Side-chain replacements in a minibinder against a Pirellulaceae protein

The target is the carboxypeptidase regulatory-like domain-containing protein from Pirellulaceae.

Target sequence: MFGCLSLGLLLLTGCGGAATGSVEGTVTVNGAPVNGLELEFVPVAGGGSSMGYTANGGKYQLIVGRGNDQIPTGEYKVAIRVFTEDPNLEIPKFKLGPNYAKLEETELRGTVNGGENTINFDLETKK

Starting binder: SLFRRILKRIEEQDGELLRRFREVVRNASIKDRAEIYQSLREAYDEVKESAETEEGLERAVEEYKEVFRRLIREFQ

Structure prediction before any mutation:
């Protein structure tokens, strides 16, 4: 820890100090906040999805399961798509292209660090 | 869509249940709403392939009513 440790401590403190973080943020489309979107974060290195859903002015918070908002640190691919299972049927009338909506084609990325992360997305629809 | 059809059936069978559930969702925090929506997504994935038949659709309707009752208890 402290000798090789001085470098290892810095690396462990910098890299291994927190293995997980929480993620929240806002999604805008064409500059306006949009509710009714589903976000899927998938680690670039592999692993399970973490999901978020926009509401109350386009705000989301990622969860992994009931009561758990902690996801591994690292780089993520992010897909954002319209969520059609809204019981209030407050569903955006536009569709997001596969460059946002499909994990295999998404250009969206996020970096999750230890602690609290705020990650915002500003998307554009094309005519 | 399948979900809209399920909601319509629930409204016809137990409109008060649907009304109460919608109120819970509207009042939920961002985190609680995400948990609710994830539960709805999981239920949808469980029923979507079998709901192509009328029997499967009715089972989906009953499953969602139970999910609504559970989520109301948990989040109201």
């Amino acid at each position: 820890m402290f000798g090789c440790l001085s470098l290892g401590l810095l690396l462990l403190t910098g890299c291994g100090g927190a293995a997980t973080g929480s993620v929240e943020g806002t999604v805008t489309v064409n500059g306006a906040p949009v509710n009714g979107l589903e976000l899927e974060f998938v680690p670039v290195a592999g692993g399970g999805s973490s999901m978020g859903y926009t509401a109350n002015g386009g705000k989301y918070q990622l969860i992994v399961g009931r009561g758990n908002d902690q996801i591994p640190t690292g780089e993520y691919k992010v897909a954002i798509r319209v969520f059609t299972e809204d019981p209030n049927l407050e569903i955006p009338k536009f569709k997001l292209g596969p460059n946002y909506a499909k994990l295999e084609e998404t250009e969206l990325r996020g970096t999750v660090n230890g602690g609290e992360n705020t990650i915002n997305f500003d998307l554009e629809t094309k005519k | 869509s399948l979900f809209r059809r399920i909601l319509k059936r629930i409204e016809e069978q137990d409109g008060e249940l649907l009304r109460r559930f919608r109120e819970v969702v509207r009042n939920a925090s961002i985190k609680d709403r995400a948990e609710i929506y994830q539960s709805l997504r999981e239920a949808y994935d469980e029923v979507k392939e079998s709901a192509e038949t009328e029997e499967g659709l009715e089972r989906a309707v009953e499953e969602y009513k139970e999910v609504f009752r559970r989520l109301i208890r948990e989040f109201q």

Every structure and outcome here is a computed prediction, with nothing measured at the bench.

The first variant changes the binder's F to A at position 3, R to A at 4 and A to I at 28. In helix 1, F3 lies against target E85, D86 and P87, and R4 grazes target L89; A28, in a loop, makes no steady contact. With these replacements, the binder is predicted to bind worse. A3 reaches only target E85, so the missing ring is a plausible cause, though its effect is not isolated. The starting design remains the reference, the design each variant is built on and compared with.

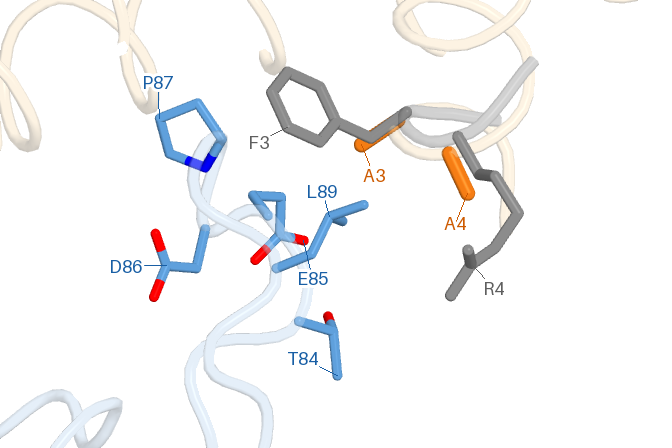
F to A at 3 and R to A at 4 near target E85, D86, P87 and L89, with old side chains gray, new ones orange and target residues blue. These views use one predicted model apiece and draw its polar contacts as dashes; the text counts only contacts that most of the models share.

In binder helix 3 come Y to L at position 37 and Q to L at 38. Y37 touches target Y53, F83 and P87 and hydrogen-bonds to D86, while Q38 rests on target I63. When both leucines go in, predicted affinity rises sharply. L37 sits against target Y53, F83 and D86, L38 spans target M51 and I63, and binder R33 gains a salt bridge to target D86. Leucine probably suits this largely hydrophobic patch, but the credit belongs to the pair. This becomes the reference.

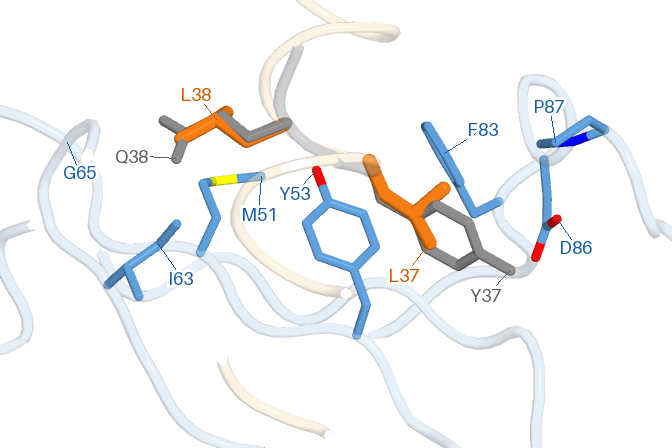
Y to L at 37 and Q to L at 38, with target M51, Y53, I63 and F83.

Next are K to Y at position 31 and R to I at 41. K31 forms a salt bridge with target D69, and R41 with target E38. Given these replacements, the binder is expected to bind far worse, and it can no longer be placed reliably on the target. Losing the charge pairs is a reasonable guess at the cause.

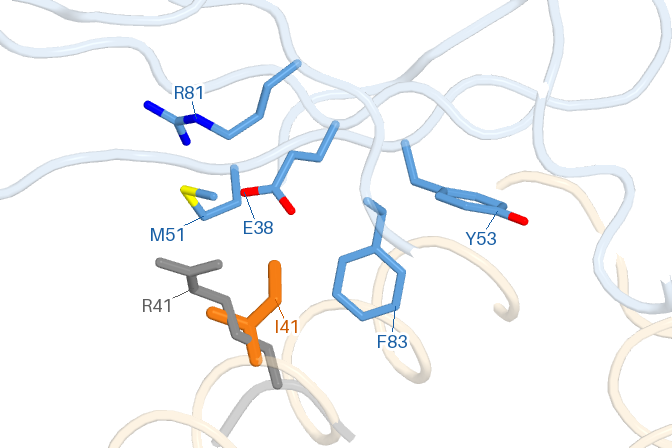
R to I at 41, with target E38, M51, R81 and F83.

Another variant takes R to L at position 33 and Y to Q at 44. R33 pairs with target D86, touches A55 and hydrogen-bonds to the T54 backbone; Y44 leans on target E85. If these changes are made, modelled binding is much weaker. Q44 hydrogen-bonds to target E85, but L33 only brushes target A55, and binder L37, L38 and R41 also lose contacts. The arginine may have been helping to seat helix 3.

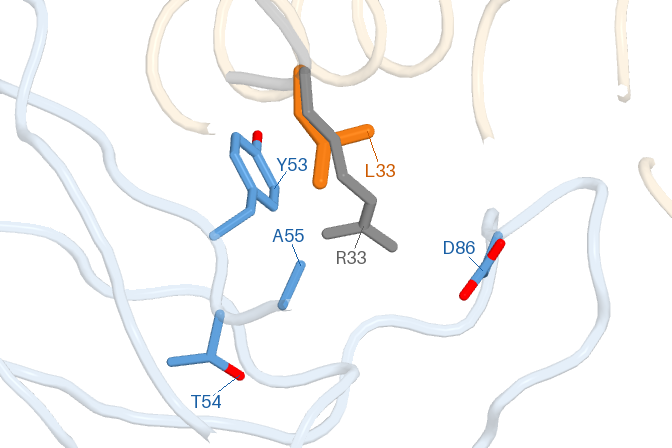
R to L at 33, with target T54, A55 and D86.

The same helix then receives L to N at position 40, A to L at 43 and Y to G at 44. L40 touches target P87 and Y44 target E85, while A43 has no steady partner. With all three in, predicted affinity rises, giving a new reference. N40 hydrogen-bonds to the backbone of target E85, which G44 scarcely reaches, and L43 stays off the interface. Binder R22 and V25 now meet target P87. The new bond and a closer fit to this target loop may explain the gain.

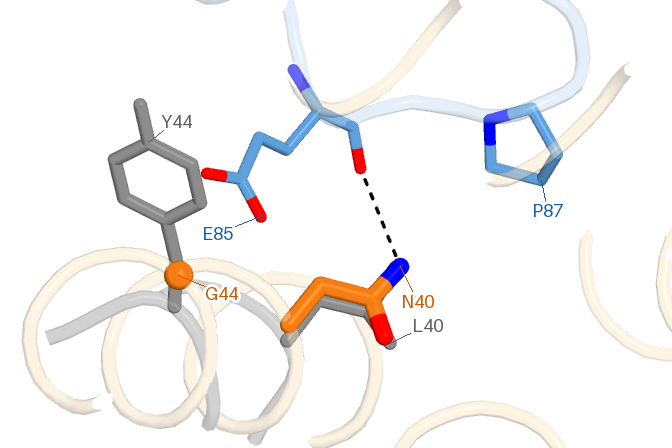
L to N at 40 and Y to G at 44, with target E85 and P87.

Now take R to F at position 4 and F to L at 75. R4 grazes target L89, and F75 makes no steady contact. So changed, the binder is expected to bind worse. Neither new residue engages the target, and the contacts do not explain the decline.

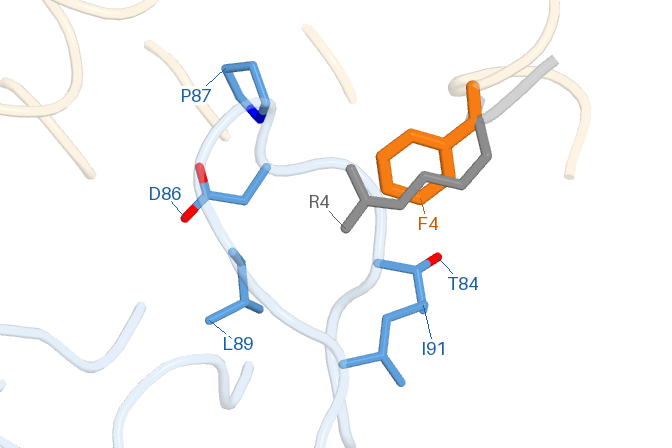
R to F at 4, with target P87, L89 and I91.

The following variant has Q to E at position 13, off the interface, and F to I at 21, where the ring touches target P87. If both are made, the binder is predicted to bind better, and both are carried forward. E13 has no target partner and I21 still meets the proline. Binder R4 and L7 gain contact with target L89, although R33 loses its bonds to target T54 and D86. A smaller residue at 21 might let helix 1 settle closer, but E13 could also contribute.

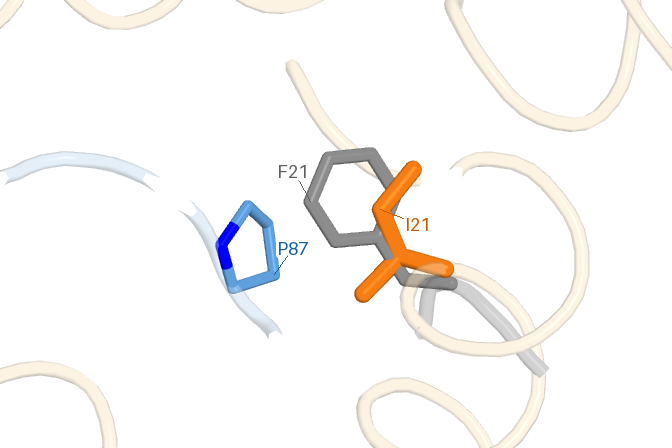
F to I at 21, with target P87.

On this reference come I to V at position 30 and A to E at 34. I30 nestles among target A55, N56, K59, Y60 and Q61, and A34 faces target I63. When these go in, computed affinity falls steeply. V30 only skims target Q61, while E34 hydrogen-bonds to the backbone of target Y53 and Q61. Those bonds apparently cannot offset the lost packing, the cost of burying a carboxylate, or both.

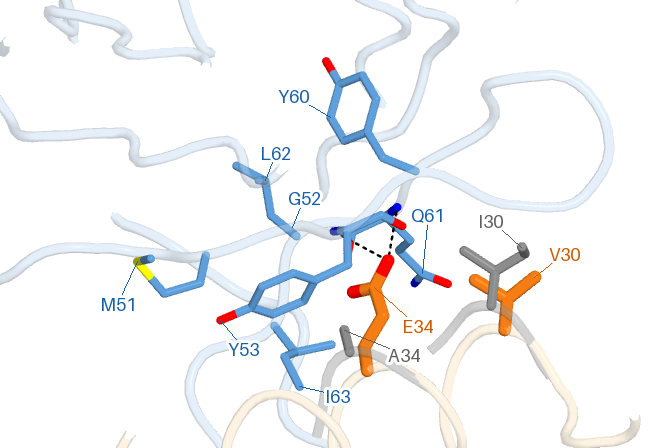
A to E at 34 and I to V at 30, with target Y53, Q61 and I63.

Then come F to R at position 3 and I to Y at 30. F3 covers target E85, D86, P87 and L89, and I30 occupies its niche between target A55 and Q61. Given this pair, the binder is expected to bind far worse. No dependable bound arrangement emerges; either a charge at 3 or a bulky ring at 30 could spoil the packing.

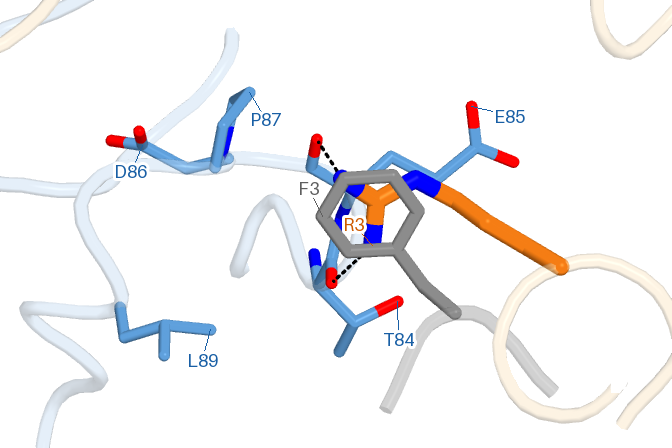
F to R at 3, with target E85, D86, P87 and L89.

The next variant combines R to V at position 4, L to W at 7 and L to W at 38. R4 touches target L89, L7 target P87 and L89, and L38 target M51, Y53 and I63. With these made, predicted binding is much poorer. W7 hydrogen-bonds to the target D86 backbone, but binder F3 comes away from target D86 and P87. W38 trades target Y53 for V64, and V4 hardly reaches target L89. The tryptophans may be too large for the existing fit.

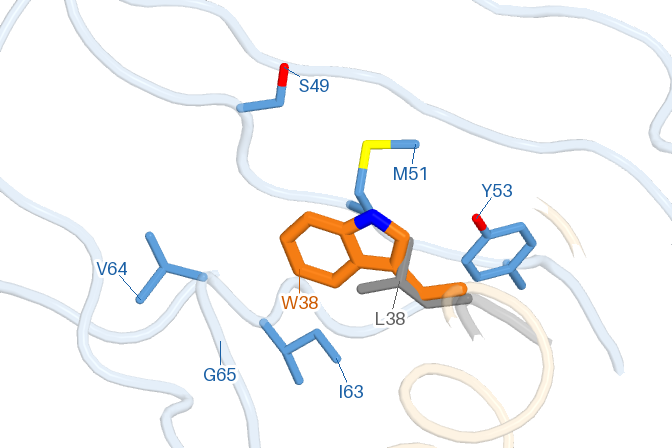
L to W at 38, with target M51, Y53, I63 and V64.

Consider R to V at position 26 and N to S at 40. R26 hydrogen-bonds to target N88, and N40 to the target E85 backbone. When both go in, predicted affinity holds about level, and the reference stays. S40 keeps the backbone bond, while V26 just brushes target N88. This suggests that either small polar residue serves at 40 and that the bond from R26 is dispensable.

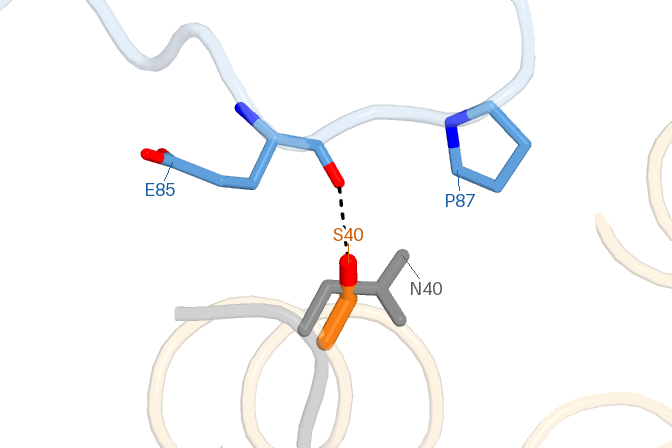
N to S at 40, with target E85 and P87.

Another pairing is L to V at position 7 and F to R at 68. Both original residues touch target P87, and L7 also reaches target L89. Given these, the binder is expected to bind far worse, and its placement becomes uncertain. Shortening one side chain and charging the other may disrupt the hydrophobic cradle around the proline.

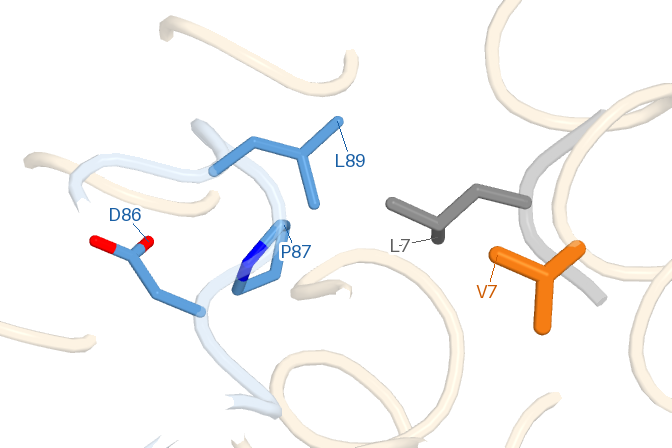
L to V at 7, with the variant laid onto the reference's pose beside target D86, P87 and L89.

Next come E to P at position 35 and Y to F at 64. E35 lies against target I63 and R66 and hydrogen-bonds to the G67 backbone; Y64 hydrogen-bonds to target E85. If these are made, modelled binding is far weaker. Neither new residue holds a target contact, and binder R4, L7 and I21 lose contacts too. Both replacements remove hydrogen-bonding groups, and proline may also distort helix 3.

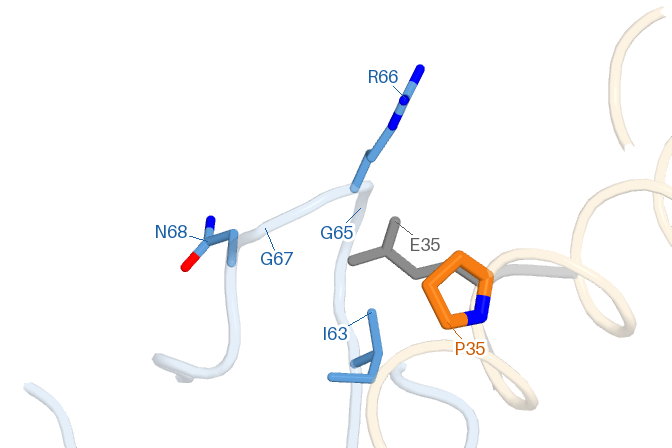
E to P at 35, with target I63, R66 and G67.

A further variant makes A to R at position 34, against target I63, and N to M at 40, where asparagine bonds to the target E85 backbone. With these in, predicted affinity drops sharply. R34 hydrogen-bonds to the backbone of target M51 and I63, but binder I30 loses target A55, and M40 exchanges the backbone bond for contact with target P87. Crowding at 34 and the lost bond at 40 are both plausible causes.

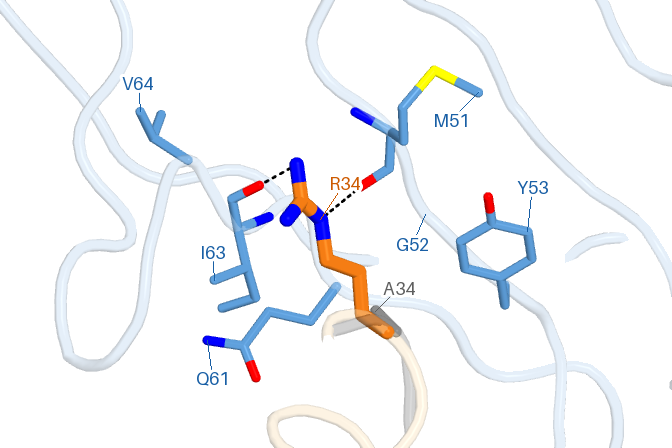
A to R at 34, with target M51, Y53 and I63.

Now take I to E at position 21, E to Q at 35 and G to D at 44. I21 touches target P87, E35 target I63, R66 and G67, and G44 is just within reach of target E85. Given all three, the binder is expected to bind far worse. There is no reliable complex to inspect, but new carboxylates near the proline and its acidic neighbours are probably unfavorable.

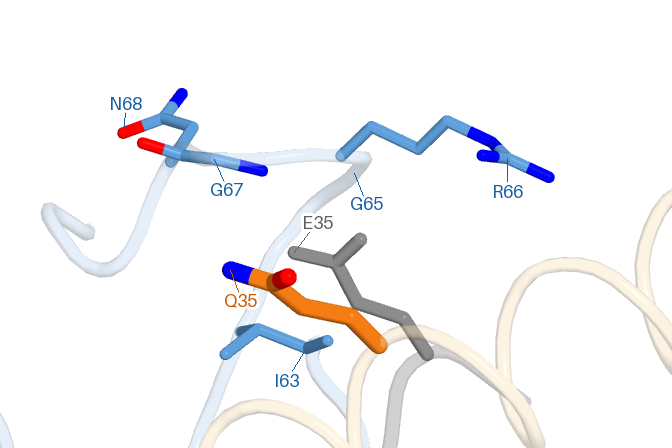
E to Q at 35, with target I63, R66 and G67.

Then come L to R at position 37 and S to A at 50. L37 rests on target Y53, F83 and D86, while S50 has no steady partner. If both are made, the binder is predicted to bind much worse. R37 stays against the aromatic rings and adds a salt bridge to target D86 and a hydrogen bond to the T54 backbone. The contacts alone do not explain the loss; partly burying a charge may cost more than these bonds return.

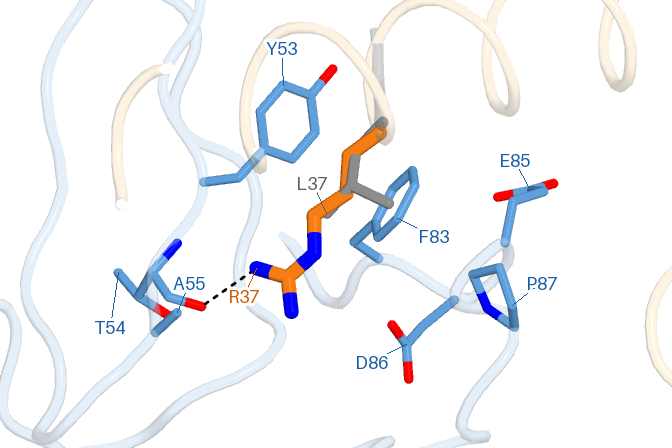
L to R at 37, with target Y53, T54, F83 and D86.

The best design overall carries E13, I21, L37, L38, N40, L43 and G44. Its interface is confidently modelled, and it is predicted to bind far better than the start.

Its sequence: SLFRRILKRIEEEDGELLRRIREVVRNASIKDRAEILLSNRELGDEVKESAETEEGLERAVEEYKEVFRRLIREFQ

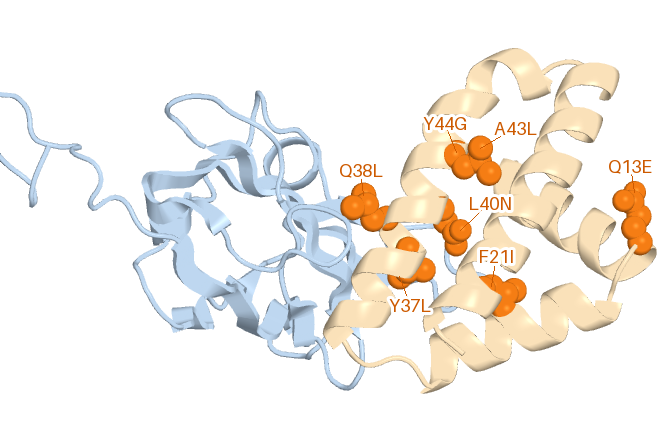
The final complex, with the target pale blue, the binder pale orange and side chains that differ from the start as orange spheres.

Because the replacements came in groups, the preferences of single positions are inferences. Along binder helix 3, the predictions favor leucines at 37 and 38 over target M51, Y53, I63 and F83, isoleucine at 30 in the niche by target A55 and Q61, and a small alanine at 34. Around target P87, they favor a hydrophobic cradle of binder F3, L7, I21, V25 and F68. Polar residues suit the edges: asparagine or serine at 40 and tyrosine at 64 for target E85, glutamate at 35 for the target G67 backbone, and basic residues at 31 and 41 facing target D69 and E38. The predictions argue against charges in the cradle or at 37, long side chains at 34, tryptophans at 7 and 38, and proline at 35. Extra hydrogen bonds do not appear to compensate for disturbed packing.